# Nanobody substitutions against a DUF5659 domain protein

The target was a DUF5659 domain-containing protein from Candidatus Kaiserbacteria bacterium CG17_big_fil_post_rev_8_21_14_2_50_51_7, and the binder was a nanobody (VHH).

Target sequence: MTTDLTIKDIYFCSALLTMGAELDSVDRRDPQHIRFKFKGGDELKEIESEWINGTLTGSLSDYAESIRKIKSLIHARE

Starting nanobody: QVQLVESGGGLVQAGGSLRLSCVVSGSSINDYMVGWYRQAPGKQRELVAAIIGGRFNIYVDSVKGRFTISKDNAKKTVYLQMNSLKPEDTADYFCNLKDLLSDSINVWGQGTQVTVSS

Modelled complex:
């Protein structure tokens, strides 16, 4: 079962990438409110729950790479 | 003005525990990365643990399972609980508040010394 998530919180998007979530698409129709759509399943539900509860953990080096990727996607031309 | 004040360092025997505190004034502890770095004599400063956006906890592999980062929003404090301490954990420990998105904020505390005797 696949559950899609559409996220605008950049730190959460970067956390999802760090946890191995697969980015489906980036919606740039509103350049001030870029949205990231992730492919998902039960893993995304668990990750989101841990994020909300403040218990999500990950590798710092992977997170630094993920935030760089998200920043690059934000600044890409439409 | 953002200021960070570390405390809780000291001398402890191997296998022991310490809890470091970083009190943050002038900013929210939930808006950025709040991280604990350490620097041993003759070595480069390295990241140990961080809380990202107040919700995502990250660790380097060498401390995972032994160190726990946490926070208390009411006290505007970030903690590093260090268990099962080893002599190689001996270092100056620094708290850092950093905006990873814009580089507009990057503030350091003055550090607290941790010494682990064998």

The site combined helical target residues, including Tyr11, Trp51, Tyr63 and Lys71, with a loop and strand running from Gly54 to Ser59. The starting nanobody met it mainly through CDR2 and CDR3. Numbering is sequential along each chain rather than by an antibody scheme, and all substitutions are in the binder. Every structure and binding effect here was computed and would need experimental confirmation.

## Round 1: Met33→Glu and Phe56→Tyr

Met33 in CDR1 had no steady target contact, while Phe56 in CDR2 nestled among target residues including Ala15, Met19, Trp51 and Tyr63. With both replaced, the binder's predicted grip was greatly loosened. No reliable pose emerged. A hydroxyl may have been costly in that greasy pocket, though the new charge could also have contributed.

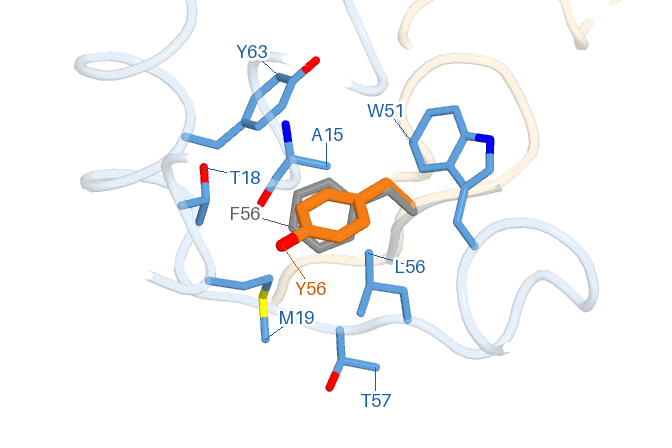
Phe56→Tyr laid onto the earlier pose near target Ala15, Met19 and Trp51, with the old side chain gray, the new one orange and target residues blue. Only one of the repeated predictions is pictured each time, with dashes for its possible hydrogen bonds; the description keeps to bonds found in a majority of the models.

## Round 2: Ile52→Glu and Asn57→Tyr

In CDR2, Ile52 lay against target Tyr11 and Tyr63, and Asn57 hydrogen-bonded to the backbone of target Gly54, Leu56 and Gly58. Predicted binding was much weaker than for the running best. The variant could not be placed reliably, perhaps because of a charge between aromatic rings or the loss of a small polar amide.

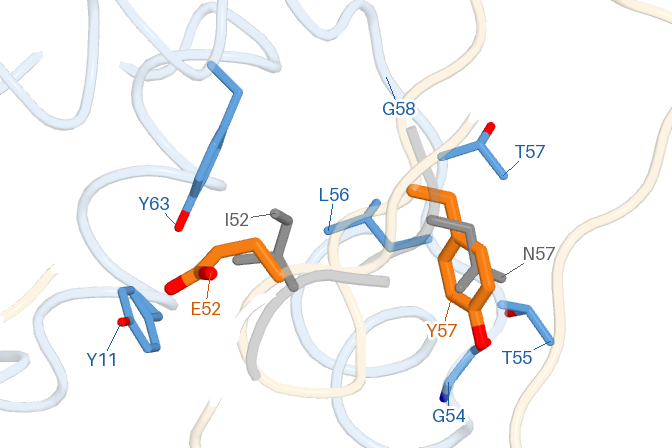
Ile52→Glu and Asn57→Tyr laid onto the earlier pose near target Tyr11, Gly54 and Tyr63.

## Round 3: Tyr32→Trp and Ile58→Leu

Tyr32 in CDR1 grazed target Tyr11, and Ile58 in CDR2 rested against target Gly58, Leu60 and Tyr63. The pair was expected to strengthen binding, and both were carried forward.

The new residues kept the same partners. Elsewhere, binder Asp99 lost its hydrogen bond to target Tyr11, and binder Leu100 lost contact with target Tyr63. These contacts did not explain the gain, and neither substitution could be credited alone.

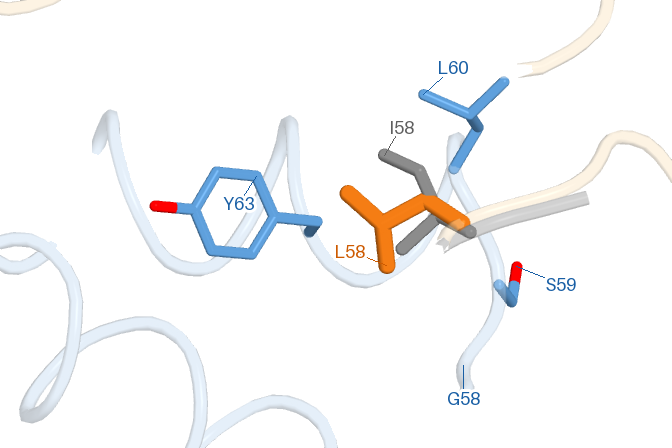
Ile58→Leu beside target Gly58, Leu60 and Tyr63.

## Round 4: Leu100→Glu

Leu100 in CDR3 leaned on target Tyr11 and hydrogen-bonded through its backbone to target Tyr11 and Lys71. Changing it to glutamate tightened the modelled grip, and the variant became the running best.

Glu100 kept both backbone bonds but gave up the packing. Its negative charge may have suited the neighborhood of target Lys71, although no salt bridge was seen.

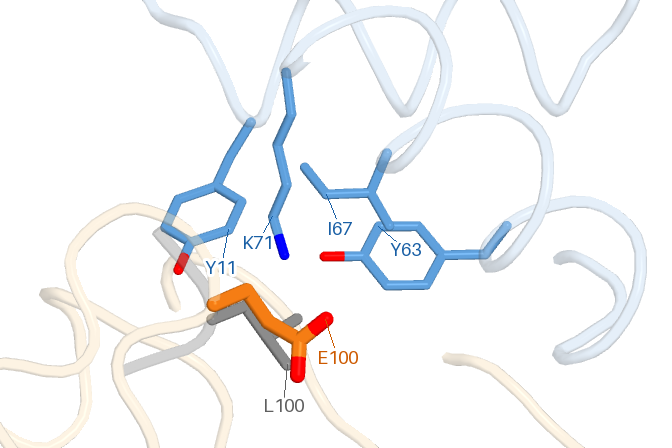
Leu100→Glu near target Tyr11, Tyr63 and Lys71.

## Round 5: Leu58→Ile

Leu58 touched target Gly58, Leu60 and Tyr63. Restoring isoleucine left predicted binding far below the running best, with no trustworthy pose.

The starting design had accommodated isoleucine, so the preference apparently depended on context. With binder Trp32 and Glu100 present, branching next to the backbone may have fitted less well.

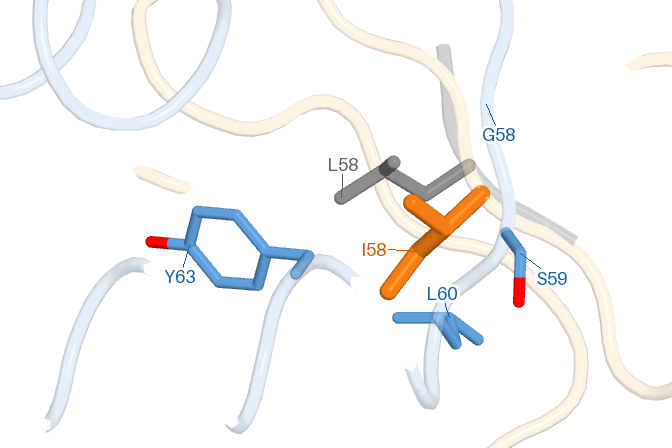
Leu58→Ile laid onto the earlier pose beside target Gly58, Leu60 and Tyr63.

## Round 6: Phe56→Ile and Leu101→Glu

Phe56 filled the pocket by target Met19 and Trp51, while Leu101 in CDR3 met target Ile10, Ile67 and Lys71. The pair was expected to weaken binding severely, and the pose became uncertain. Isoleucine probably underfilled the pocket, and glutamate may have been unwelcome beside the target's isoleucines.

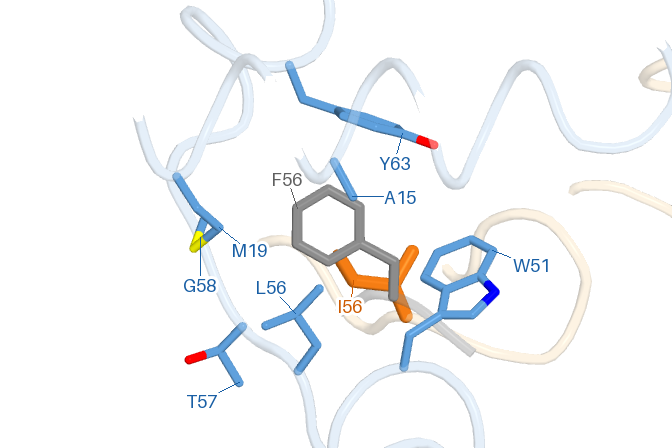
Phe56→Ile among target Ala15, Met19, Trp51 and Tyr63.

## Round 7: Arg55→Val and Phe56→Ile

Arg55 in CDR2 lay against target Trp51 and hydrogen-bonded to the backbone of target Ile52, next to binder Phe56 in its pocket. Replacing both loosened the predicted grip sharply. No dependable pose remained, plausibly because valine lacks arginine's reach and hydrogen-bond donors, and isoleucine lacks a broad ring.

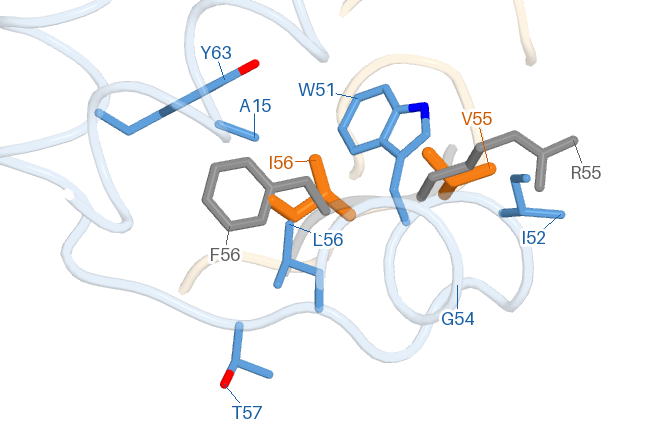
Arg55→Val and Phe56→Ile near target Ala15, Trp51 and Ile52.

## Round 8: Leu58→Asn and Tyr59→Arg

Leu58 contacted target Leu60 and Tyr63. Tyr59 in CDR2 rested on target Thr57 and paired its backbone with target Gly58 and Leu60. Computed binding fell far short of the running best, and the placement was unreliable. Both substitutions removed hydrophobic surface that may have supported the backbone pairing.

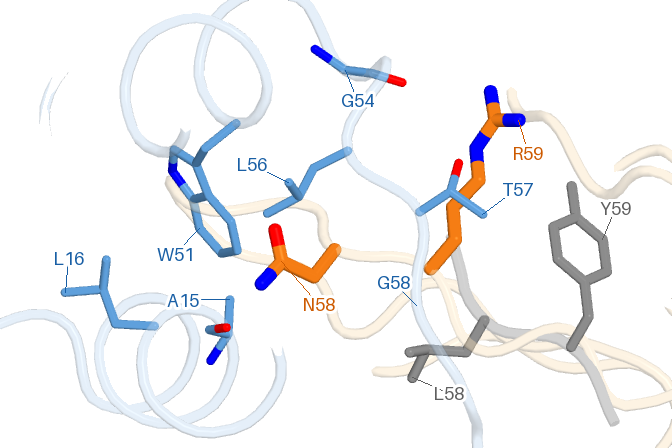
Leu58→Asn and Tyr59→Arg laid onto the earlier pose, with target Trp51, Leu56, Thr57 and Gly58.

## Round 9: Phe56→Tyr

Phe56, surrounded by target Ala15, Thr18, Met19, Trp51 and Leu56, was now changed alone. The added hydroxyl was expected to weaken binding greatly, and no convincing pose was found. Together with the isoleucine variants, this suggested a snug pocket suited to a plain aromatic ring.

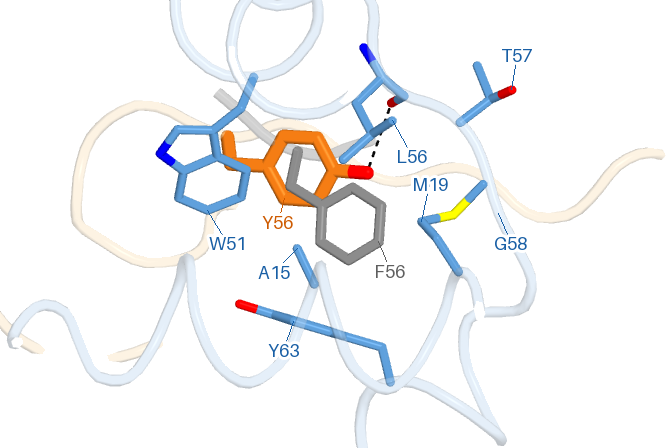
Phe56→Tyr among target Ala15, Met19, Trp51 and Leu56.

## Round 10: Arg55→Phe and Glu100→Leu

Arg55 engaged target Trp51 and Ile52, and the Glu100 backbone bonded to target Tyr11 and Lys71. With both made hydrophobic, the modelled grip was much looser and the pose unresolved. Phenylalanine could not supply arginine's hydrogen bond, but the variant also undid round 4, so the cause remained ambiguous.

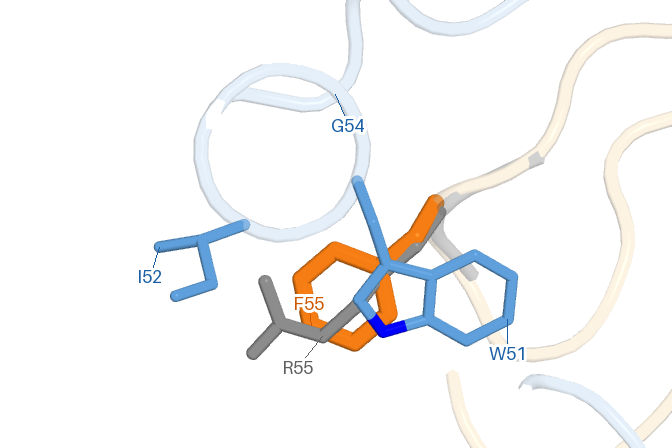
Arg55→Phe beside target Trp51, Ile52 and Gly54.

## Round 11: Tyr59→Gln and Asp99→Glu

Tyr59 covered target Thr57, while Asp99 in CDR3 only brushed target Tyr11. Predicted binding was greatly weakened relative to the running best. The binder had no clear placement. Losing the ring may have mattered, although the longer acid could have disturbed CDR3.

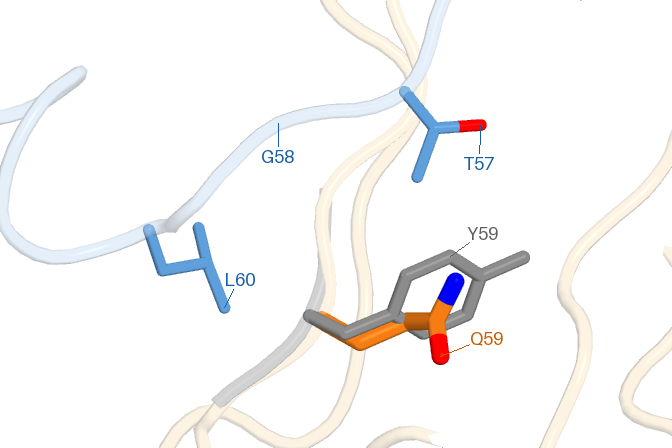
Tyr59→Gln laid onto the earlier pose beside target Thr57, Gly58 and Leu60.

## Round 12: Arg55→Tyr and Asn57→Tyr

Arg55 hydrogen-bonded to the backbone of target Ile52, and Asn57 to that of target Gly54, Leu56 and Gly58. The two tyrosines were expected to weaken binding heavily, and no credible pose resulted. Their rigid rings probably could not reproduce the original side chains' hydrogen-bond geometry.

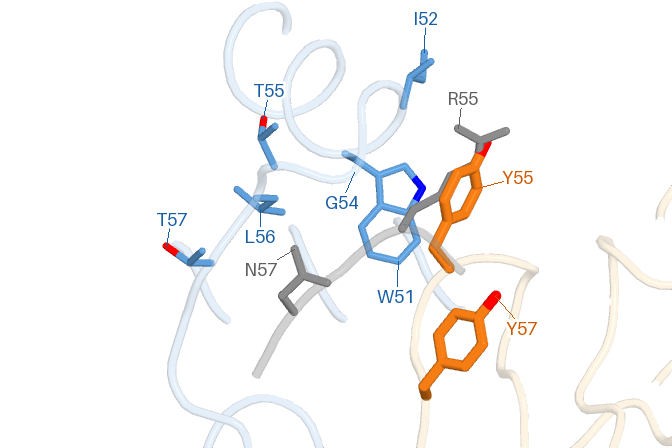
Arg55→Tyr and Asn57→Tyr near target Trp51, Ile52, Gly54 and Leu56.

## Round 13: Ile52→Lys and Lys98→Trp

Binder Ile52 sat against target Tyr11 and Tyr63, and Lys98 in CDR3 skimmed target Tyr11. After both changes, the predicted grip was far looser and the pose doubtful. As in round 2, a charge at binder position 52 may have been unwelcome, though the bulky tryptophan was another candidate.

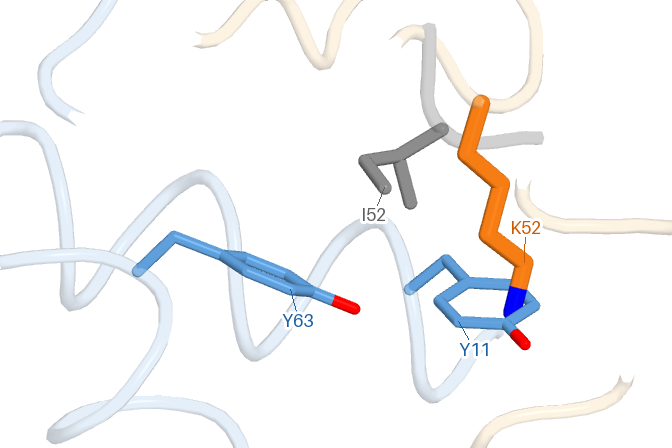
Ile52→Lys laid onto the earlier pose beside target Tyr11 and Tyr63.

## Round 14: Asp99→Trp and Glu100→Asp

Asp99 lightly touched target Tyr11, and Glu100 made backbone bonds to target Tyr11 and Lys71. Computed binding dropped far below the running best.

Neither new residue held a steady target contact. Keeping a negative charge was not enough here, perhaps because the shorter acid or its bulky neighbor reshaped CDR3.

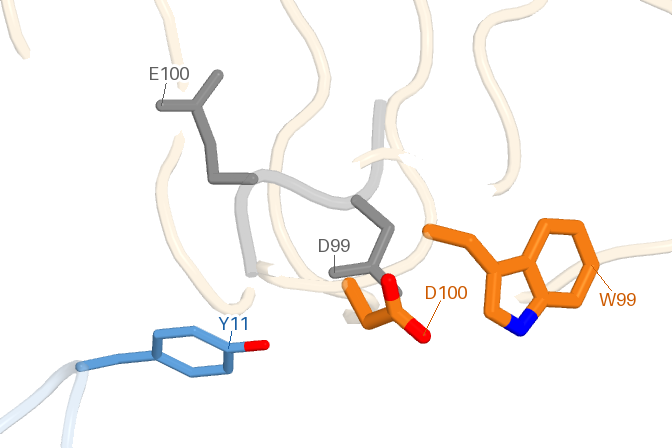
Asp99→Trp and Glu100→Asp near target Tyr11, with the old binder laid onto the new pose.

## Round 15: Leu58→Ser and Glu100→Pro

Leu58 met target Gly58, Leu60 and Tyr63, while the Glu100 backbone engaged target Tyr11 and Lys71. The pair was expected to weaken binding greatly.

Ser58 hydrogen-bonded to the backbone of target Gly58 and Leu60 but lost Tyr63. Pro100, which has no backbone NH, only grazed target Ala64 and Arg68. Binder Ile52 also lost target Tyr11, and binder Phe56 lost target Trp51. The binder seemed to have shifted, with new hydrogen bonds failing to offset the lost contacts.

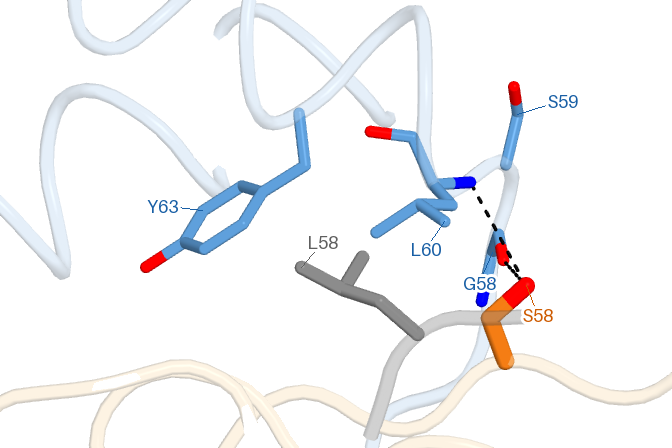
Leu58→Ser beside target Gly58, Leu60 and Tyr63.

## Round 16: Ile52→Val and Gly53→Ala

Binder Ile52 contacted target Tyr11 and Tyr63, and its CDR2 neighbor Gly53 had only marginal contact with target Tyr11. Together, the substitutions tightened the predicted grip, and both joined the running best.

Val52 kept both tyrosine contacts, and Ala53 settled against target Tyr11 and Trp51. The added methyl may have filled a small gap while valine eased crowding, but neither was tested alone.

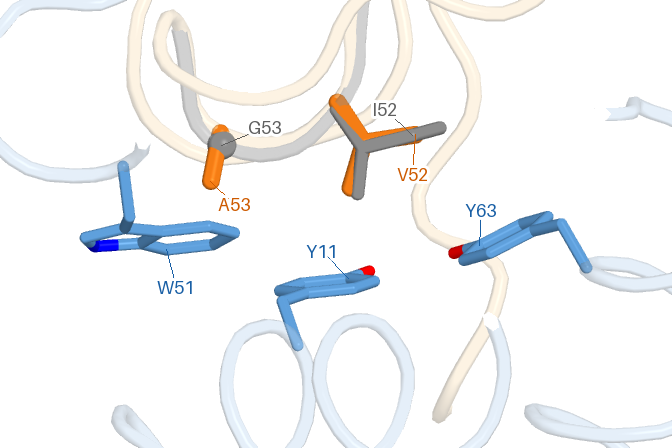
Ile52→Val and Gly53→Ala against target Tyr11, Trp51 and Tyr63.

## Round 17: Arg55→Lys and Tyr59→Lys

Arg55 engaged target Trp51 and Ile52, and Tyr59 lay over target Thr57. With lysine at both positions, predicted binding was much weaker than for the running best.

Lys55 retained arginine's contacts, and Lys59 kept the backbone pairing but lost target Thr57. That lost packing was a plausible cause, though lysine may also have matched the tryptophan ring less well than arginine's flat head group.

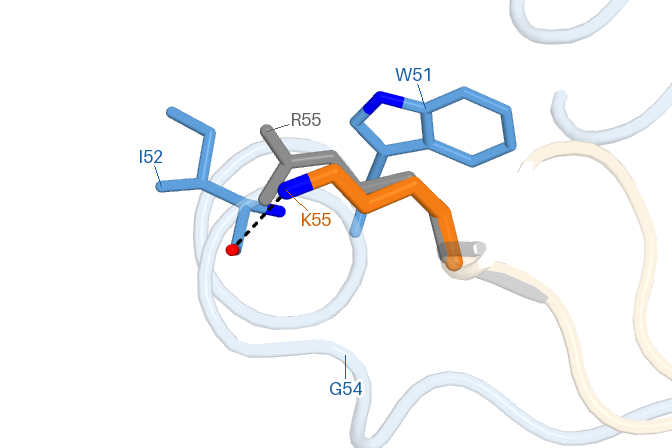
Arg55→Lys beside target Trp51, Ile52 and Gly54.

## Round 18: Val52→Leu and Leu58→Trp

Val52 touched target Tyr11 and Tyr63, and Leu58 shared Tyr63 while also meeting target Gly58 and Leu60. Enlarging both was expected to weaken binding severely. No reliable pose was obtained, possibly because the side chains crowded the same target tyrosine.

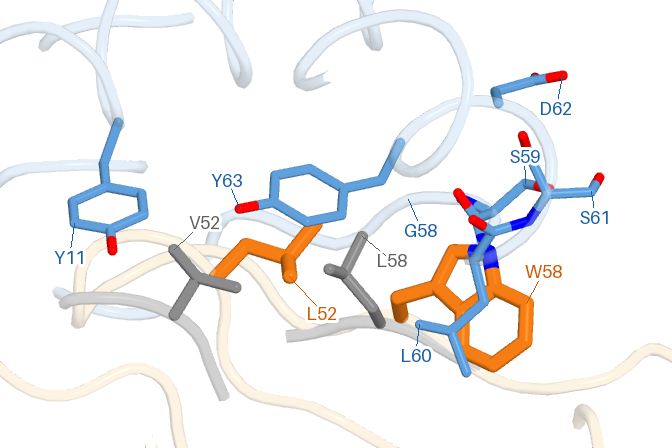
Val52→Leu and Leu58→Trp laid onto the earlier pose near target Tyr11, Leu60 and Tyr63.

## The final design

The best design overall came from round 16 and carried Tyr32→Trp, Ile52→Val, Gly53→Ala, Ile58→Leu and Leu100→Glu. Its predicted binding was far better than the start's, and its interface was modelled with confidence. In this model, Trp32 lay against target Tyr11, and Glu100 also touched and hydrogen-bonded to target Tyr63.

Final nanobody: QVQLVESGGGLVQAGGSLRLSCVVSGSSINDWMVGWYRQAPGKQRELVAAIVAGRFNLYVDSVKGRFTISKDNAKKTVYLQMNSLKPEDTADYFCNLKDELSDSINVWGQGTQVTVSS

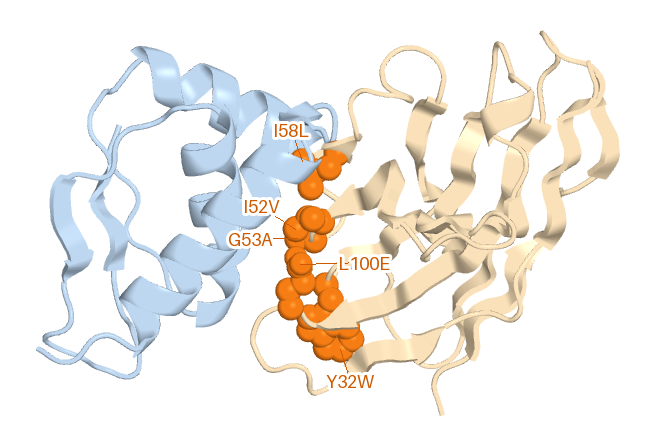
The final complex, with the target pale blue, the binder pale orange and side chains that differ from the start as orange spheres.

## What the predictions favored

CDR2 carried most of the interface. The predictions favored binder Phe56 in the pocket by target Ala15, Met19 and Trp51, with binder Asn57 and Tyr59 pairing along the target backbone. They favored Leu58 against target Leu60 and Tyr63, the small Val52 and Ala53 against target Tyr11, and Arg55 against target Trp51. In CDR3, they preferred glutamate to leucine at position 100, near target Lys71, and the best design kept a hydrophobic Leu101 by target Ile10 and Ile67.

The clearest substitutions to avoid, each tested alone, were Phe56→Tyr and, in the improved background, Leu58→Ile. Paired substitutions gave less certain evidence against charges at binder positions 52 and 101, polar or bulky residues at 58, aspartate or proline at 100, and replacing Arg55, Asn57 or Tyr59.